# A minibinder against a helical face of an Acetobacter SinR family protein

The site on this SinR family protein from Acetobacter posed a problem of mixed chemistry. Proline and phenylalanine rings lay among glutamate, lysine and arginine side chains, so a binder had to cover nonpolar surface while accommodating charged groups that would otherwise be solvated by water.

Target sequence: MAVYMITYDIKVKDSFEYQPLYEAIKGISGYWCHPVESVWFVDTVRFSADDIVGKLKPFLTLRSHNGDRILVNRCTESNSGWFSKDSIDWFNSRNRTWTNPPY

Starting minibinder, 69 residues: SEAAELRALYQEAIALRRAGQPVSPDFLRRIYELMMRVAKDFGPNGGIGTSPEEMAELVRLGRELRALQ

Structure prediction before any mutation:
Amino acid sequence: MAVYMITYDIKVKDSFEYQPLYEAIKGISGYWCHPVESVWFVDTVRFSADDIVGKLKPFLTLRSHNGDRILVNRCTESNSGWFSKDSIDWFNSRNRTWTNPPY
Amino acid sequence: SEAAELRALYQEAIALRRAGQPVSPDFLRRIYELMMRVAKDFGPNGGIGTSPEEMAELVRLGRELRALQ
Repeated sequence: MAVYMITYDIKVKDSFEYQPLYEAIKGISGYWCHPVESVWFVDTVRFSADDIVGKLKPFLTLRSHNGDRILVNRCTESNSGWFSKDSIDWFNSRNRTWTNPPY
Repeated sequence: SEAAELRALYQEAIALRRAGQPVSPDFLRRIYELMMRVAKDFGPNGGIGTSPEEMAELVRLGRELRALQ
């Protein structure tokens, strides 16, 4: 069980091209937060960082030059920023698995 | 399968637009809703989902359809 930060740099011509990627992220876990445009957090019992990258890769334009980029990191509860109350409440929920064993 | 249905719907909508025919808002909504469900349910480790290659093709078809509007 872990909380992962998902960040991406994608080139899109149309805001609707993000929607399938967003649905794929939400399919990782019912516990997700989208506090800023290109950054999501997911709290999952099932998936590793590599599993998350594998799930999201089909929605990206993968090429060596000017291709999309994605990074997934496991996170601790330590955070700071300026974002919505809903996001703050998500981070502060007692149900977050920040401090759980790595299972 | 839902992925096969979505592919067929994309191909039909693309064919209509290439022929200069309209695609109804209801048809586009059905495609959108099915794509959102397929993308959400897709899992490289799930055992019941679309392959990564098939998912990438569905994404490409969606981009093609939007480029024709």

All structures and binding effects described here were computed predictions, not measurements.

In the starting design, the binder's second helix lay against target Q19, P20 and E23 and extended to K55, P58 and F59. Its third helix ran from target P58 and F59 to F16 and E17. Each mutant was made from the best design so far and compared with it, and substitutions were carried forward only where stated.

## The patch around target P58 and F59

For the F42S mutant, predicted binding to the target deteriorated sharply. Binder F42, in the second helix, had rested against target K55 and P58, with a hydrogen bond from its backbone to K55. The mutant could not be placed reliably on the target. Serine retains the backbone but little of the nonpolar surface, so loss of the ring's packing was the likely cause.

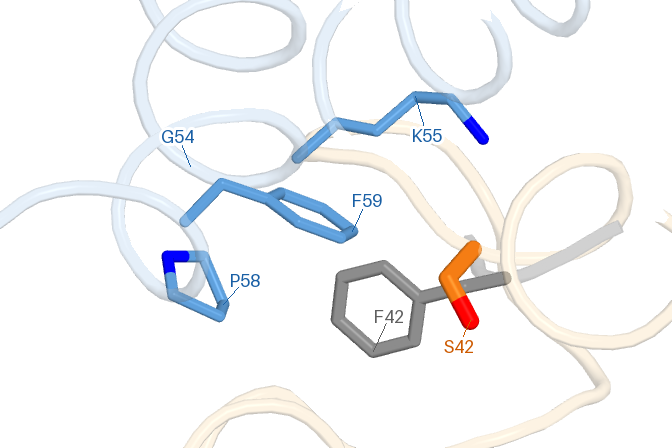
F42S laid onto the earlier pose near target K55, P58 and F59, with the old side chain gray, the new one orange and target residues blue. Only one of the repeated predictions is pictured each time, with dashes for its possible hydrogen bonds; some don't hold up in repeat predictions, and the text doesn't count them.

The combined effect of F42L and R63V was a large reduction in predicted target engagement. Binder R63, in the third helix, had formed a salt bridge with target E17 and hydrogen bonds to T61 and the F59 backbone. A valine side chain can supply none of these, while leucine at 42 remained nonpolar but lacked the ring. No dependable complex emerged, and the two effects could not be separated.

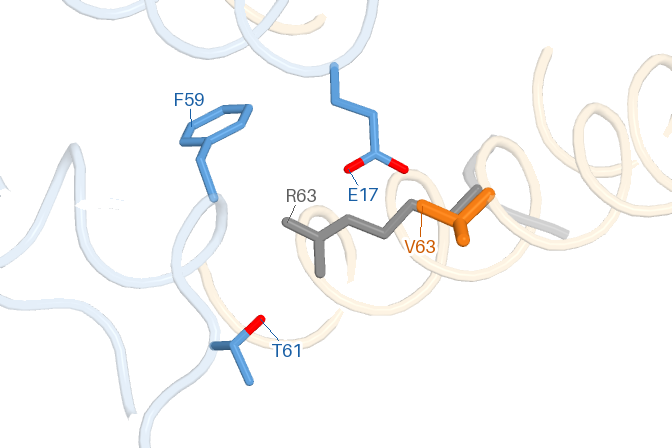
R63V laid onto the earlier pose, with target E17, F59 and T61.

The modelled grip of the M55V mutant loosened greatly. Binder M55 had reached from the third helix to target P58 and F59, and its replacement left the binding mode uncertain. Valine is also hydrophobic, but it is shorter and branches next to the backbone, which suggested that this position needed reach as well as nonpolar character.

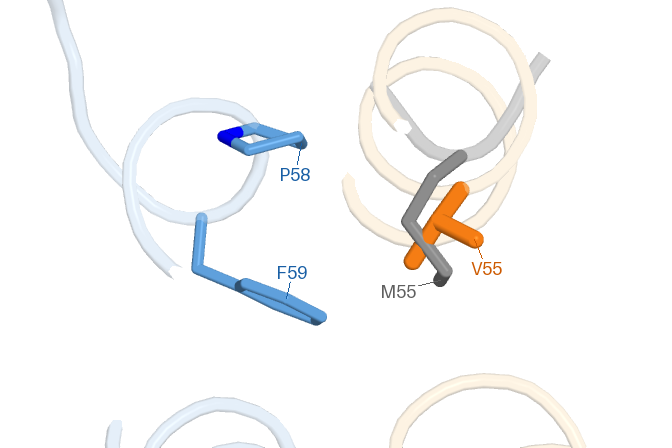
M55V laid onto the earlier pose, with target P58 and F59.

## The binder's C terminus and the patch around target P20

The Q69Y mutant, set against the best design so far, was predicted to be a far weaker binder. Q69, the binder's last residue, had made no lasting contact with the target, and the tyrosine mutant found no well-defined position on it. The contacts did not explain this result.

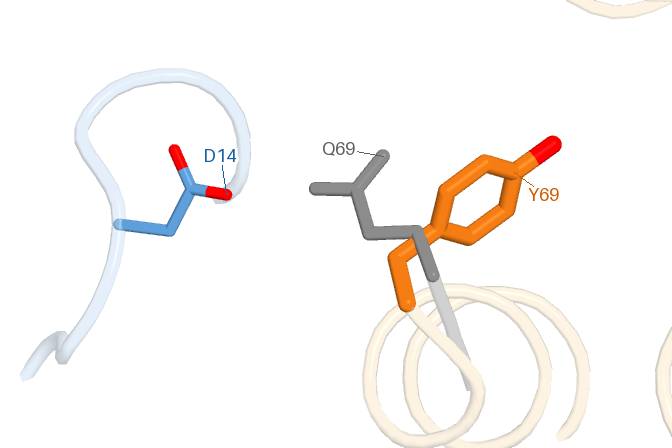
Q69Y laid onto the earlier pose, with target D14.

Mutant M36D showed a large loss in computed affinity. In the second helix, binder M36 had lain across target Q19, P20 and E23. Aspartate would cover less of the proline ring and bring a negative charge near E23, and it is also a poorer helix former. These explanations remained inferences, because no reliable complex was obtained.

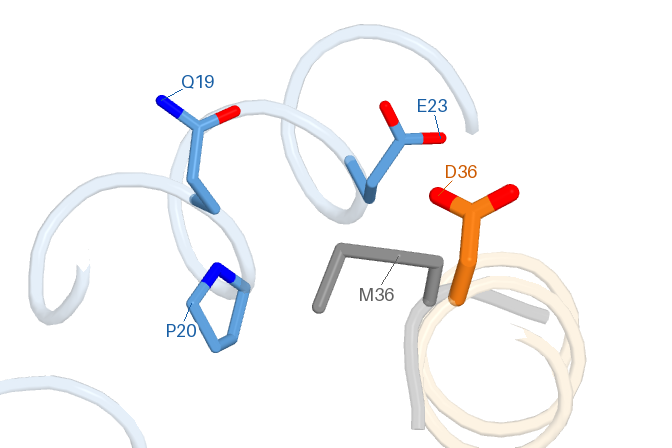
M36D laid onto the earlier pose, with target Q19, P20 and E23.

For the Q69N mutant, binding was predicted to persist essentially unchanged. Neither amide side chain held a steady contact with the target, consistent with a conservative shortening at the end of the binder having little effect.

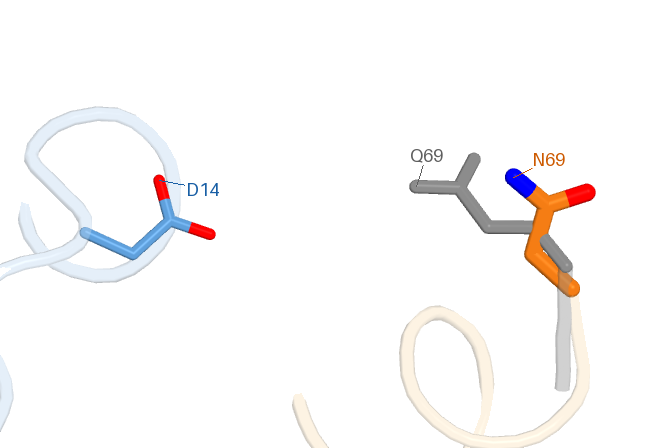
Q69N, shown with target D14.

## The end of the second helix

The joint effect of F42Y and N45Y was to improve predicted target engagement. Binder Y42 kept the hydrogen bond from its backbone to target K55, added one to the K55 backbone, and packed against K55 and F59 where phenylalanine had met K55 and P58. Binder N45 had lacked a stable partner, whereas Y45 lay against target R46, F47 and D51 and hydrogen-bonded to D51 and the R46 backbone.

Tyrosine combines a packing surface with a polar hydroxyl, which plausibly suited this partly charged region. Neither substitution could be credited alone, and both were carried forward.

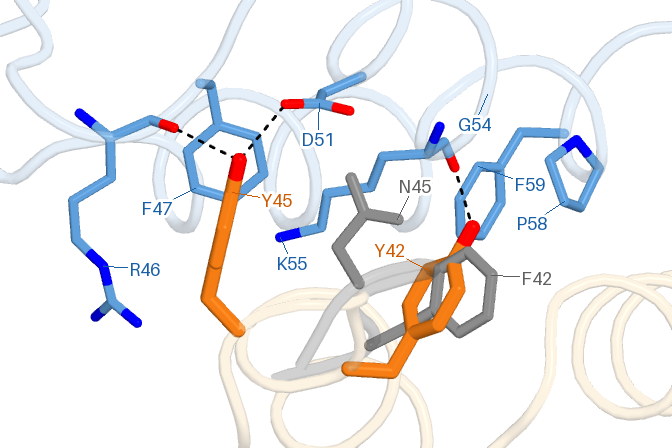
F42Y and N45Y, shown with target R46, F47, D51, K55, P58 and F59.

## From target E17 to F59

The predicted grip of the R63N mutant loosened severely. In the best design so far, binder R63 paired with target E17 and hydrogen-bonded to the F59 backbone. Asparagine can donate hydrogen bonds, but it is neutral and probably too short to link these partners. The mutant had no trustworthy bound arrangement.

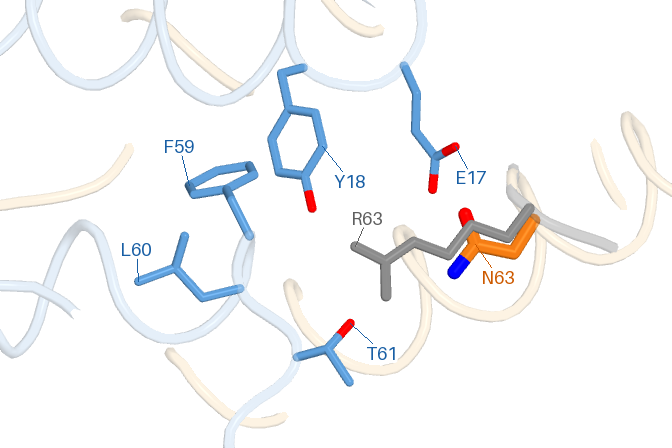
R63N laid onto the earlier pose, with target E17, Y18, F59, L60 and T61.

The mutant carrying Y42Q and R66N was expected to be a much weaker binder than the best design so far. Binder Y42 had engaged target K55 and F59, while R66, in the third helix, had leaned on F16 and E17. The smaller amides may have removed packing at both places, but the complex was too uncertain to show this, and neither substitution was isolated.

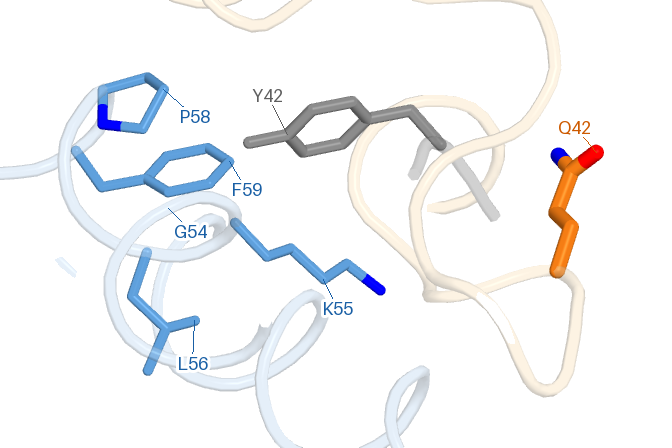
Y42Q laid onto the earlier pose, with target K55, P58 and F59.

Mutant M55A suffered a large loss in predicted affinity and gave no dependable bound structure. Alanine favors helices, but its methyl group could hardly replace the binder methionine against target P58 and F59. Together with M55V, this pointed to lost side-chain reach more than to lost helix stability.

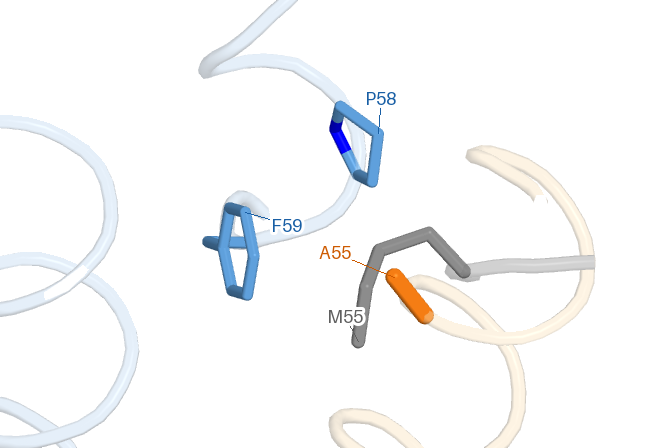
M55A, shown with target P58 and F59.

With Y32L and R63Y together, predicted binding deteriorated. In the second helix, binder L32 kept the contact that Y32 had made with target F16 and added Q19 and P20. Binder Y63 lay against target E17, L62 and the target's own R63, hydrogen-bonding to that arginine, but it gave up the E17 salt bridge and the bond to the F59 backbone.

Binder R66 now paired with target E17, while binder M36 lost target P20 and binder A56 lost target P58. The new contacts apparently did not repay the losses, although the cost could not be assigned to either substitution.

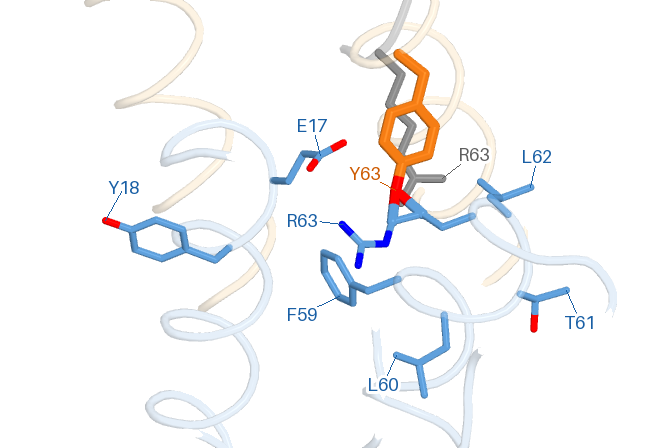
Binder substitution R63Y, shown with target E17, F59, T61, L62 and R63.

## The rim formed by target G27, R46 and K55

The effect of P44E was an improvement in predicted target engagement. Binder P44, late in the second helix, had rested on target F47. E44 instead lay against target G27, formed a backbone-to-backbone hydrogen bond with it, and also bonded to target R46 through its own backbone. Nearby, binder Y42 gained contact with target P58 and the binder G43 backbone bonded to target K55, while binder K40 and Y42 lost their hydrogen bonds to that lysine.

Proline lacks an amide hydrogen and restricts the main chain, so its removal may have mattered more than the added charge. P44E was carried forward alongside F42Y and N45Y.

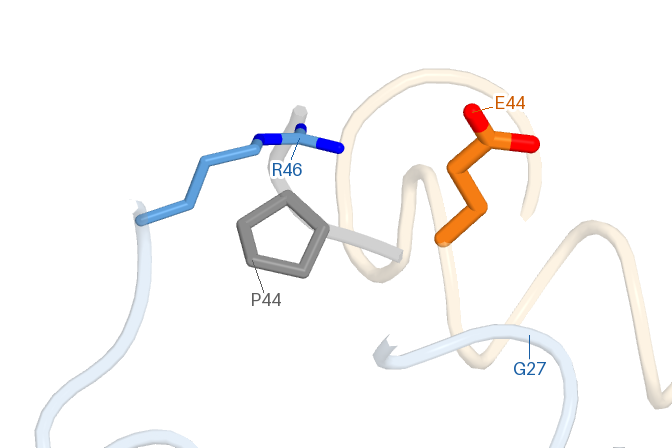
P44E, with the old binder laid onto the new pose beside target G27 and R46.

With G43A and E44R, the modelled grip neither tightened nor loosened. Binder A43 kept the backbone bond to target K55 and added packing against A24 and G27. Binder K40 gained contact with target K26 and G27, while binder R63 lost its packing against target E17. Despite the reversed charge, R44 reproduced the contacts of E44, supporting the inference that this binder position acted through its main chain.

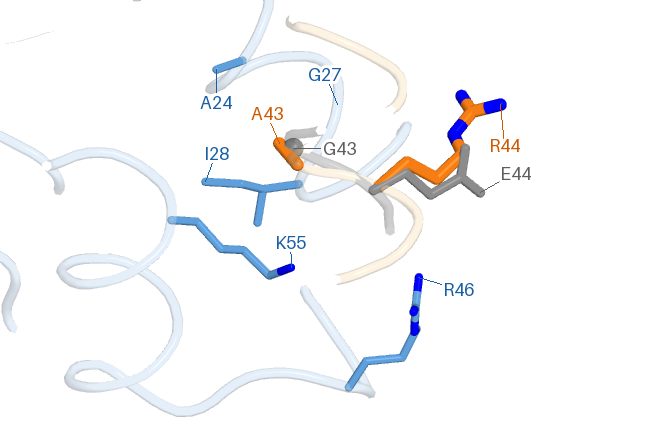
G43A and E44R, shown with target A24, G27, I28, R46 and K55.

The Y42M mutant, set against the best design so far, was predicted to be an equivalent binder. Binder M42 touched only target F59, whereas tyrosine had also met K55 and P58. An aromatic ring thus appeared dispensable in this background, perhaps because a long nonpolar side chain still reached the hydrophobic patch.

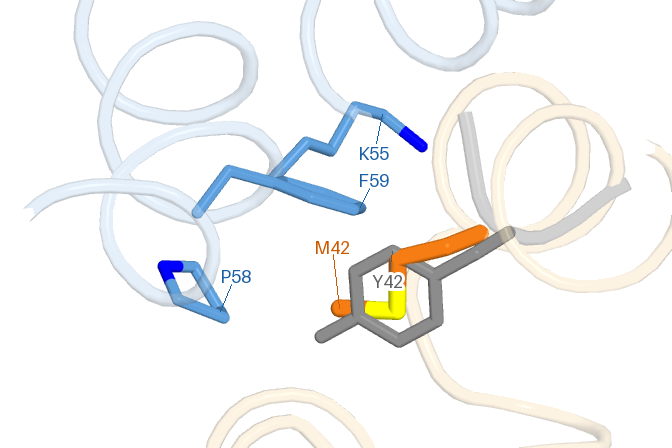
Y42M, shown with target K55, P58 and F59.

The mutant combining K40R and I48E showed no appreciable change in computed affinity. Binder K40 had packed against target E23, and R40 added a salt bridge to it and contacts with K26 and G27. The nearby positive charge of target K26 may have offset that gain. Binder Y42 recovered its hydrogen bonds with target K55 but lost P58. Position 48, in a binder loop, had no consistent target contact as either residue.

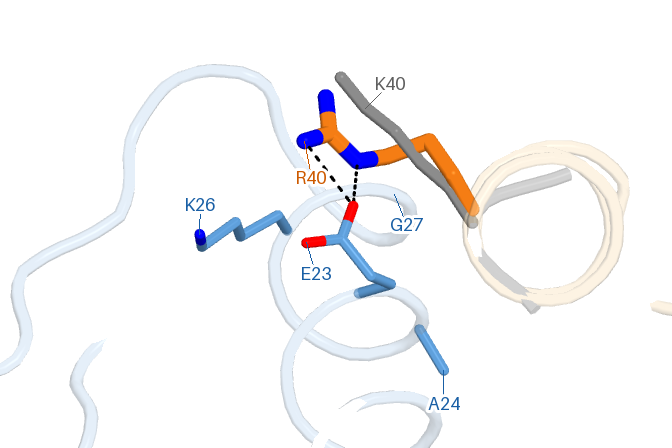
K40R, shown with target E23, A24, K26 and G27.

## Along the target from D14 to G27

For the R66M mutant, predicted binding persisted at about the same level. In the best design so far, binder R66 formed a salt bridge with target D14, whereas M66 settled against target E17. Ion pairs at the edge of an interface compete with water, which could explain why packing served about as well.

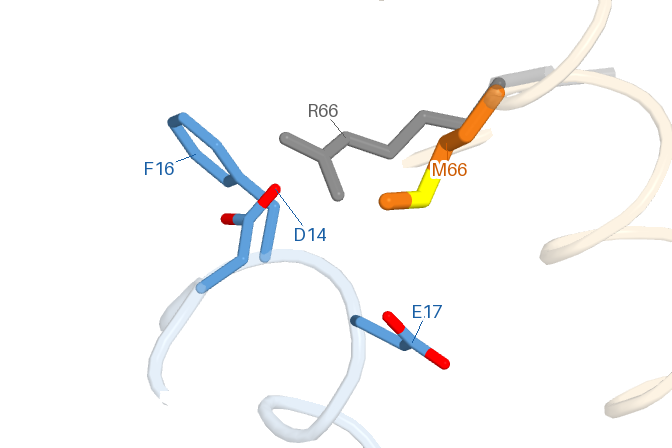
R66M, shown with target D14, F16 and E17.

M36W and E44N together left predicted target engagement comparable to that of the best design so far. Binder W36 retained the methionine's contacts with target Q19, P20 and E23 and extended to F16, indicating room for a large ring. Binder N44 preserved the backbone bonds to target G27 and R46 and added a side-chain hydrogen bond to R46, and binder K40 reached target K26. The extra contacts brought no evident net benefit.

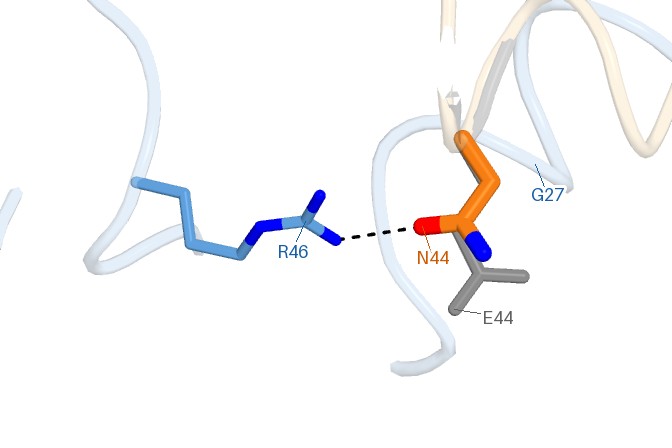
E44N, shown with target G27 and R46.

The computed grip of the mutant bearing Y32N and E44D was neither tighter nor looser. Binder position 32 was marginal in both designs, grazing target Q19 as tyrosine and F16 as asparagine. Binder D44 kept the backbone bonds to target G27 and R46, lost the packing against G27 and formed a salt bridge with R46, while binder R66 gained contact with target E17. The main-chain bonds were again the common feature at position 44.

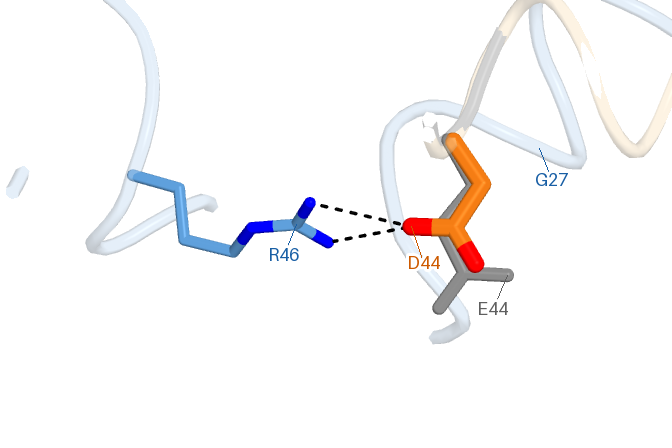
E44D, shown with target G27 and R46.

The mutant with M36L and A39L was predicted to be a far weaker binder than the best design so far. Binder L36 kept only target E23, losing Q19 and P20, while L39 added E23 to the alanine's contacts with target P20 and F59. Binder M35, K40 and Y42 lost their packing against target P20, E23 and P58, respectively, although Y42 regained hydrogen bonds with K55.

The larger residue at 39 may have wedged the second helix away, or the branched leucine at 36 may have fitted poorly. The paired substitutions did not distinguish these explanations.

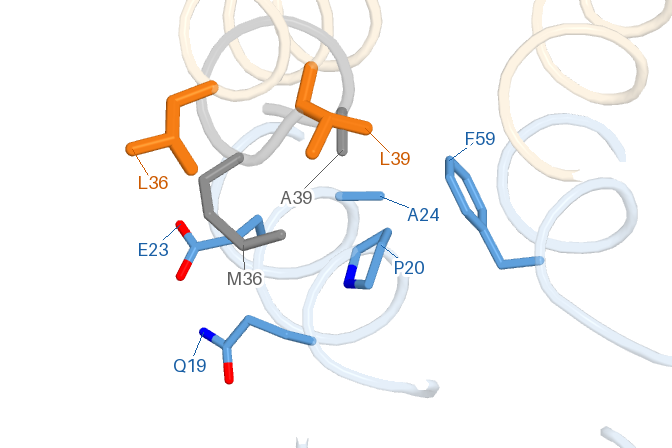
M36L and A39L, shown with target Q19, P20, E23, A24 and F59.

## The interface as a whole

The best design overall carried F42Y, P44E and N45Y. It was predicted to bind far better than the starting design, and its interface was modelled with confidence.

Final sequence: SEAAELRALYQEAIALRRAGQPVSPDFLRRIYELMMRVAKDYGEYGGIGTSPEEMAELVRLGRELRALQ

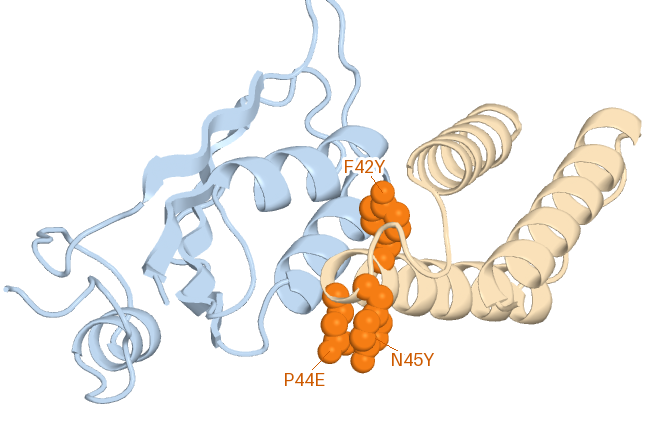
The final complex, with the target pale blue, the binder pale orange and the side chains that differ from the start as orange spheres.

The predictions favored a nonpolar center over target P20, P58 and F59, supplied by binder M35, M36, A39, Y42, M55, A56 and V59. Position 55 was best left as methionine, and position 42 was served by a sizeable, largely nonpolar residue such as tyrosine or methionine. Position 36 accepted methionine or, in a paired substitution, tryptophan. Binder Y45 arrived together with Y42 but was not among the final contacts, so its contribution remained uncertain.

On one flank, the predictions favored arginine at binder position 63, which had the length and charge to link target E17 with T61 and the F59 backbone. On the other, they favored replacing proline at position 44 with a residue whose backbone could bond to target G27 and R46, and acidic, basic and neutral polar side chains all appeared compatible. Added contacts from binder positions 40 and 43 offered no evident advantage, and position 66 did not require a charge.

The predictions argued against shortening binder M55, replacing binder R63, placing serine at 42 or aspartate at 36, combining Y42Q with R66N, and introducing leucines at 36 and 39 together. They also disfavored tyrosine at the C terminus, for reasons the contacts did not reveal.